# Nanobody replacements against a YugN-like protein

The target was a YugN-like family protein from Paenibacillus larvae.

Target sequence: MIIEKTSLIGKKSDLAYLDEITTKLGFVRWQWEYTRATYDYKIEDKINQAEFFLRINTRAESGKLESPDAVLAVEDVYIGRTTFPHGLDYDIQVPEPVMHKVQQKLGQLEQLLA

Starting nanobody, numbered sequentially along the chain: QVQLQESGGGLVQAGGSLRLSCKASGITVSDYVNTWYRQAPGKERELVALIVRSGRSATVDSVKGRFTISRDNVQNTVYLEMNNLKPEDTAVYYCNAVLLRIRRDYWGQGTQVTVSS

All structures and binding outcomes here were predicted by modelling, and none was measured.

## Round 1: T35R and T59L

Together, T35R in CDR1 and T59L in CDR2 were predicted to strongly disfavor binding relative to the starting design, the first reference. Binder Thr35 had hydrogen-bonded to and rested against target Lys24, while binder Thr59 only grazed target Gln111. The variant could not be placed reliably. A bulky, positive arginine beside a lysine was a plausible cause, but neither replacement was tested alone.

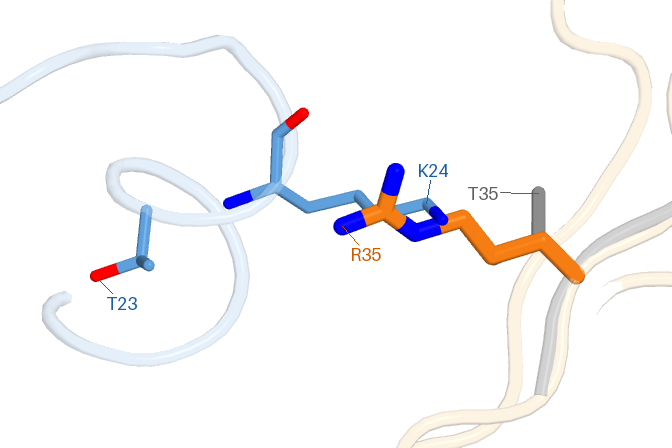
T35R laid onto the earlier pose near target Thr23 and Lys24, with the old side chain gray, the new one orange and target residues blue. Here and below, any dashes link polar atoms that lie close in one sampled model; a bond that most other predictions lack is treated as absent in the text.

## Round 2: L50I and R56K

In the model, L50I with R56K seemed to help binding, and this CDR2 pair was carried forward as the reference. Binder Leu50 had touched target Ile21 and Leu112, whereas isoleucine, which branches closer to the backbone, met target Lys24 and Leu112. Binder Lys56 preserved arginine's salt bridge to target Asp14 and its contact with Tyr17. Binder Arg53 also gained a backbone hydrogen bond with target Glu20. The benefit may have come from a closer fit, though it could not be assigned to either replacement.

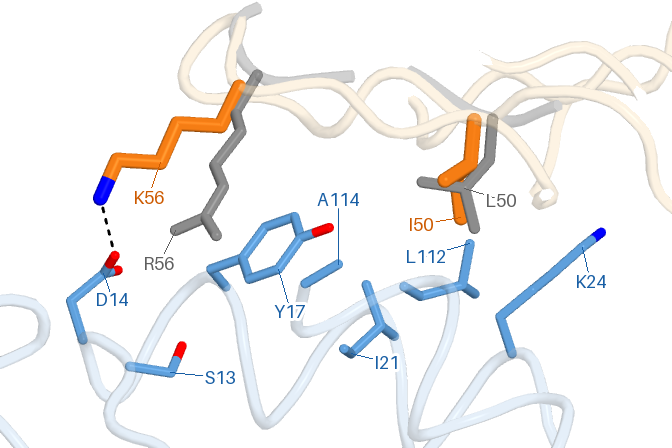
L50I and R56K with target Asp14, Tyr17, Ile21, Lys24 and Leu112.

## Round 3: A58P and T59F

Modelling placed A58P with T59F far below the reference. In CDR2, Ala58 had sat against target Leu112, and Thr59 had hardly reached target Gln111. No dependable arrangement emerged for the variant. Proline may have distorted the backbone, or a large hydrophobic residue at binder position 59, also present in round 1, may have been poorly tolerated.

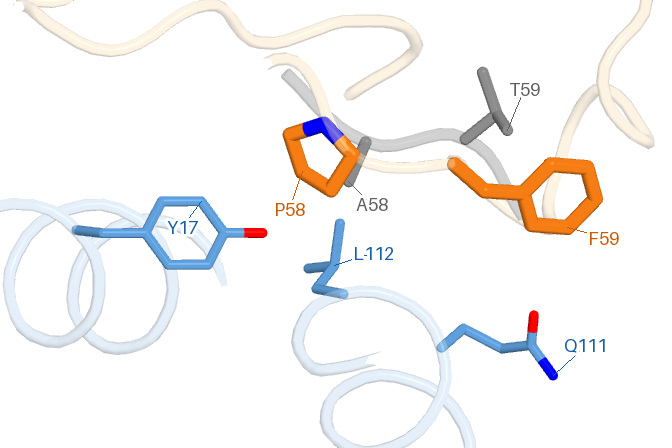
A58P and T59F with target Tyr17, Gln111 and Leu112.

## Round 4: V98F

Grafting V98F onto the reference greatly improved its predicted grip, making this the new reference. In CDR3, Val98 had only brushed target Lys24, but phenylalanine lay against both Thr23 and Lys24 on the target helix. The ring probably covered the threonine methyl group and the lysine's hydrocarbon stem, which valine was too short to do. Contacts also appeared between binder Val33 and target Lys24, binder Val60 and target Gln111, and binder Arg103 and target Thr23.

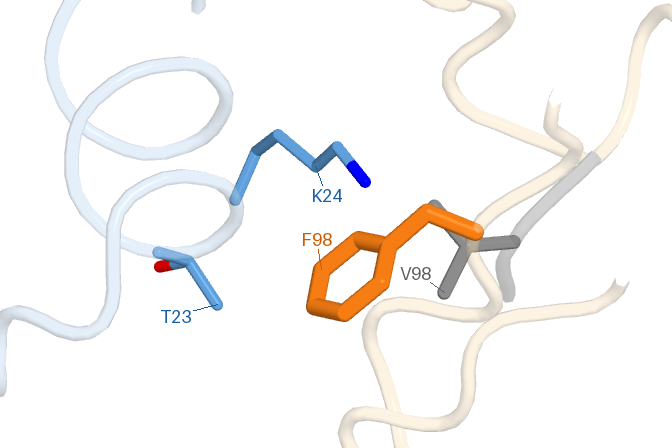
V98F with target Thr23 and Lys24.

## Round 5: F98Y and R103N

F98Y and R103N within CDR3 were predicted to disfavor binding. Tyrosine kept the ring's contacts with target Thr23 and Lys24. Binder Arg103 had touched target Thr23 and hydrogen-bonded to the backbone of target Phe27, but the shorter asparagine found no lasting partner. Binder Val33 also lost target Lys24, binder Val60 lost target Gln111, and binder Arg53 lost its backbone hydrogen bond. Either replacement could have unsettled the fit.

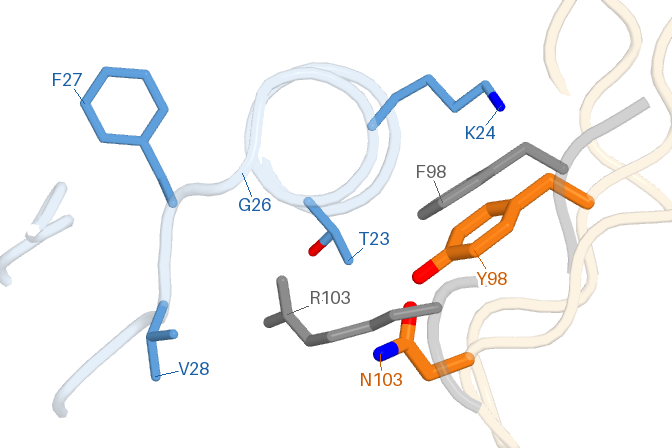
F98Y and R103N with target Thr23, Lys24 and Phe27.

## Round 6: V33R

V33R seemed to hurt predicted binding badly. Val33 in CDR1 had nestled against target Glu20 and Lys24, and with arginine the model gave no trustworthy complex. Although arginine can pair with glutamate, this spot was probably too tight for it and too near the positive lysine.

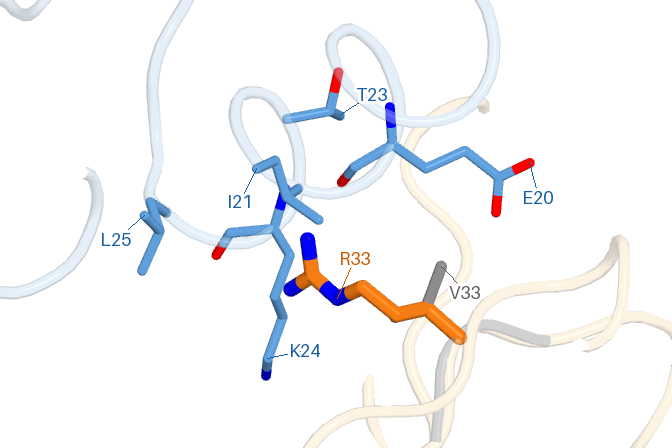
V33R laid onto the earlier pose near target Glu20, Ile21, Thr23 and Lys24.

## Round 7: R53D

The prediction put R53D below the reference. Arg53 in CDR2 had formed a salt bridge with target Glu20. Aspartate retained the packing and the backbone hydrogen bond, but set a negative charge beside that glutamate. Turning attraction into repulsion was the likely cost.

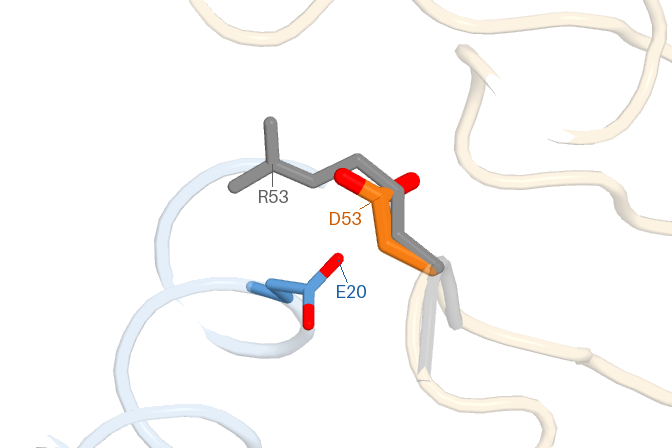
R53D with target Glu20.

## Round 8: F98W and L100S

Adding F98W and L100S to the reference loosened its modelled grip. Tryptophan still covered target Thr23 and Lys24, but serine scarcely reached target Glu20 and Thr23, where Leu100 of CDR3 had rested. Binder Arg103 came away from target Thr23, while target Lys24 lost its contact with binder Val33 and a salt bridge from binder Asp105. Lost leucine packing, crowding by the larger ring, or both could have been responsible.

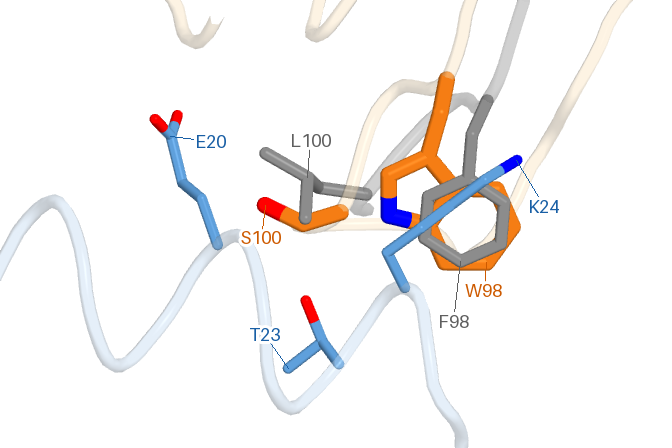
F98W and L100S with target Glu20, Thr23 and Lys24.

## Round 9: T35A and R53F

T35A and R53F in the binding loops disfavored binding in the model. Alanine gave up threonine's contact with target Lys24, and phenylalanine stayed against target Glu20 with the backbone hydrogen bond but no salt bridge. Binder Val33 lost target Lys24 too. A new contact between binder Leu47 and target Leu112 apparently did not compensate.

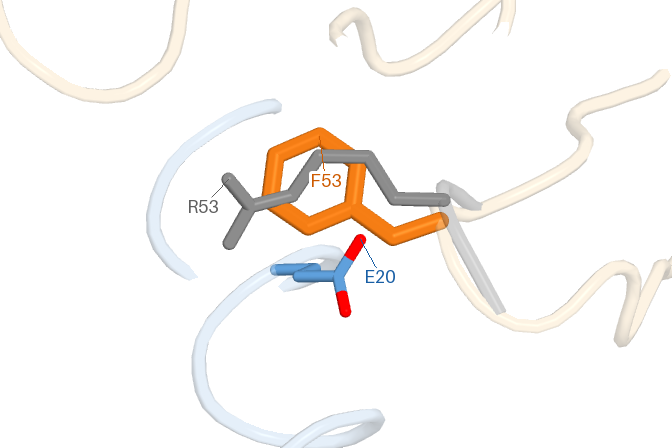
R53F with target Glu20.

## Round 10: F98V and R103K

By computation, F98V with R103K seemed to hurt binding. The restored valine lost target Thr23 and only skimmed Lys24. Binder Lys103 kept a positive charge yet held neither target Thr23 nor Phe27, suggesting that arginine's reach and hydrogen-bonding group mattered. Binder Ile50 gained target Ile21, but binder Val33 and Asp105 lost their links to target Lys24, as did binder Val60 to target Gln111.

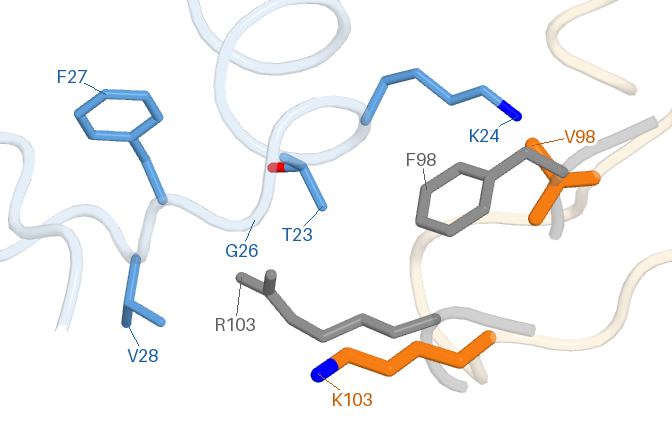
R103K and F98V with target Thr23, Lys24 and Phe27.

## Round 11: R53K and R103F

R53K with R103F landed far below the reference in predicted binding. Binder Lys53 maintained the packing and backbone hydrogen bond with target Glu20 but, despite its charge, made no salt bridge. Binder Phe103 still touched target Thr23, though its ring could not hydrogen-bond to the target Phe27 backbone. Binder Val33 also lost target Lys24. Removing both arginines' polar interactions at once may explain the large drop.

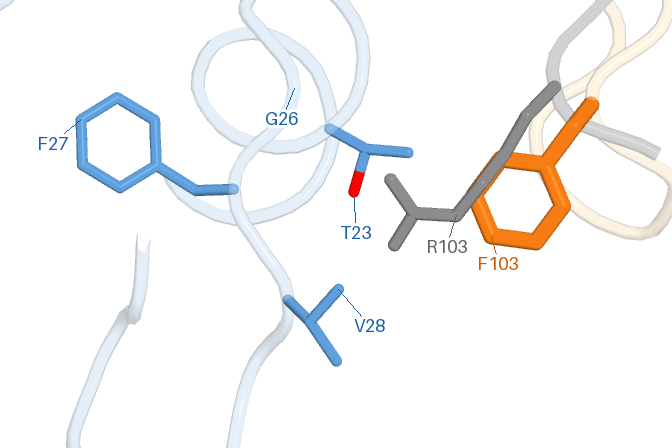
R103F with target Thr23, Gly26, Phe27 and Val28.

## Round 12: K56P

Putting K56P into the reference weakened its predicted hold. Proline in CDR2 still leaned on target Tyr17, but lysine's salt bridge to target Asp14 disappeared. Arginine had also made that bridge, so positive charge looked useful here, although proline's backbone constraint may have contributed.

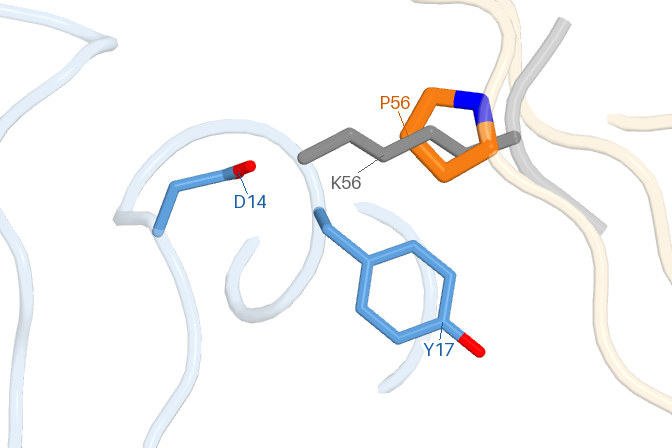
K56P with target Asp14 and Tyr17.

## Round 13: F98Y and R103Y

F98Y and R103Y within CDR3 were computed to strongly disfavor binding. Binder Tyr98 kept target Lys24 but lost Thr23, binder Tyr103 sustained none of arginine's contacts, and binder Leu100 left target Glu20. The same Tyr98 had reached target Thr23 in round 5, so its bulkier partner may have shifted the loop this time.

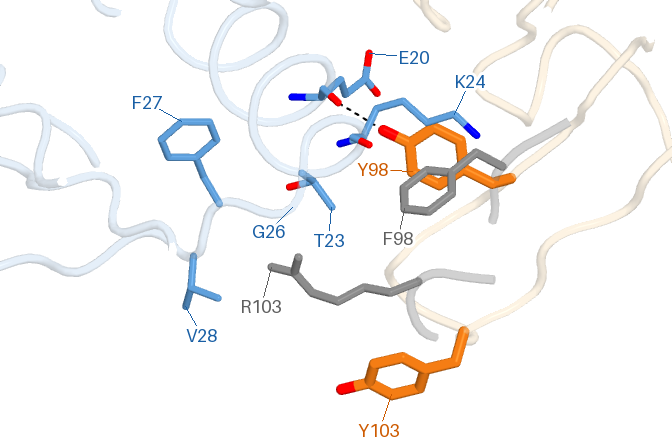
F98Y and R103Y with target Glu20, Thr23, Lys24 and Phe27.

## Round 14: D105K

D105K appeared to hurt modelled binding severely. Asp105 in CDR3 had paired with the charge of target Lys24, whereas lysine made no stable contact. This lone replacement suggested that charge mattered greatly here, since it both removed a salt bridge and introduced possible repulsion.

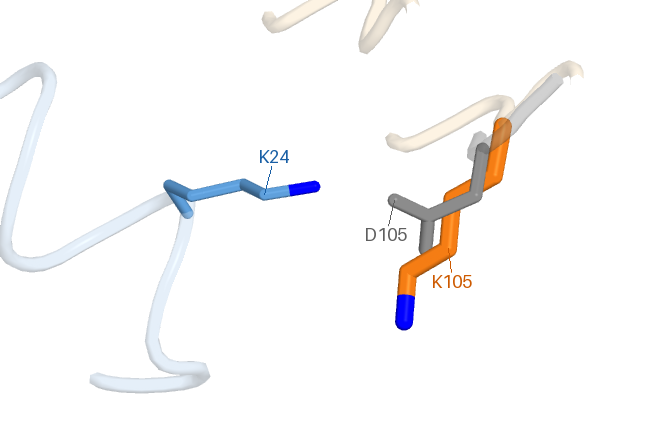
D105K with target Lys24.

## Round 15: R53L and N96Q

Modelling ranked R53L with N96Q below the reference. Leucine kept the packing and backbone hydrogen bond with target Glu20 but lacked the salt bridge. In CDR3, Gln96 hydrogen-bonded to target Lys24 as asparagine had, yet binder Asp105 lost its bridge to that lysine, and binder Val33 lost target Glu20. The longer glutamine may have disturbed its neighbors, but its effect was not isolated.

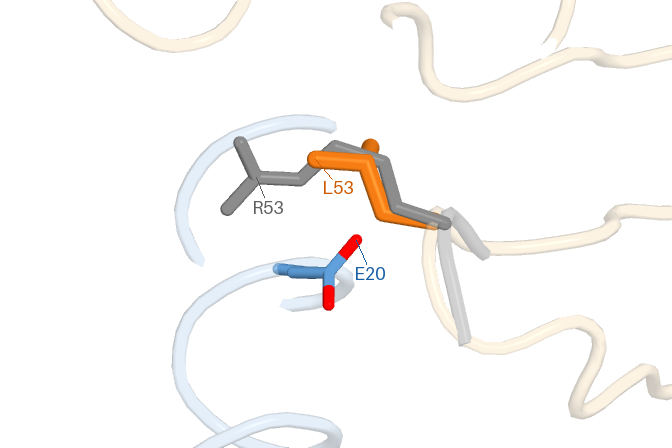
R53L with target Glu20.

## Round 16: K56R and F98V

Grafting K56R and F98V onto the reference greatly loosened its predicted grip. Arginine matched lysine's interactions with target Asp14 and Tyr17, while valine again lost target Thr23 and hardly met Lys24. Binder Val33 lost target Lys24, binder Val60 lost target Gln111, and binder Arg53 lost its backbone hydrogen bond. Given round 4, the missing ring was probably the main cause.

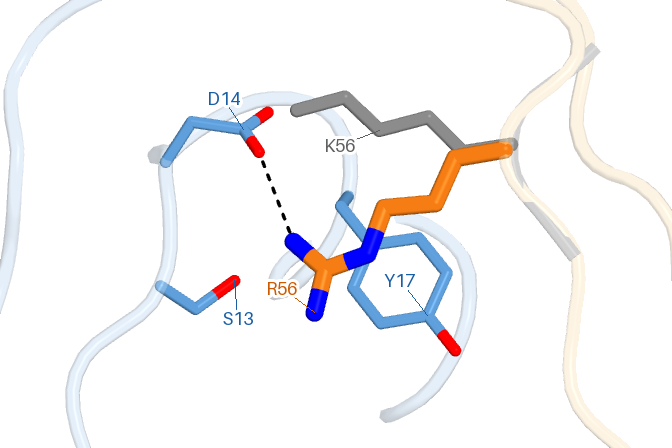
K56R with target Ser13, Asp14 and Tyr17.

## Round 17: V52L

V52L within CDR2 was predicted to disfavor binding. Leucine kept valine's contacts with target Tyr17 and Glu20 and added target Ile21, but binder Ala58 parted from target Leu112. The larger side chain may have propped the neighboring surfaces apart.

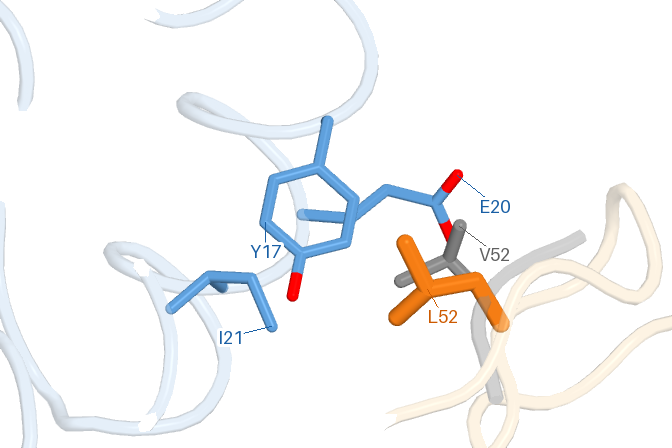
V52L with target Tyr17, Glu20 and Ile21.

## What the target wants from a binder

The best design overall came from round 4, carried L50I, R56K and V98F, and was predicted to bind far better than the start, with a confidently modelled interface.

Final sequence: QVQLQESGGGLVQAGGSLRLSCKASGITVSDYVNTWYRQAPGKERELVAIIVRSGKSATVDSVKGRFTISRDNVQNTVYLEMNNLKPEDTAVYYCNAFLLRIRRDYWGQGTQVTVSS

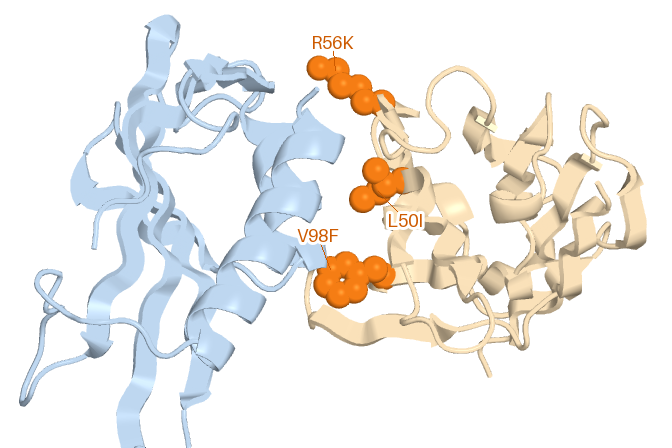
The final complex, with the target pale blue, the binder pale orange and side chains that differ from the start as orange spheres.

The predictions favored a binder that enclosed the target helix at Glu20, Thr23 and Lys24. Phenylalanine at binder position 98 gave the clearest gain. Around target Lys24, binder Val33, Thr35, Tyr37 and Ile50 supplied further packing, Asn96 a hydrogen bond and Asp105 an opposite charge. The models also preferred binder Arg53 for target Glu20, a positive residue at binder position 56 for target Asp14, and binder Leu100 and Arg103 beside target Thr23, although the last two were changed only in pairs.

The predictions argued against reversing the charge at binder positions 53 or 105, shrinking Phe98, or placing arginine at 33, leucine at 52 or proline at 56. Pairs that put arginine at 35 or proline at 58 alongside a large hydrophobic residue at 59 also fared very poorly. Extra bulk was favored where a short side chain fell shy of the target helix, while compact residues were preferred where they already fitted.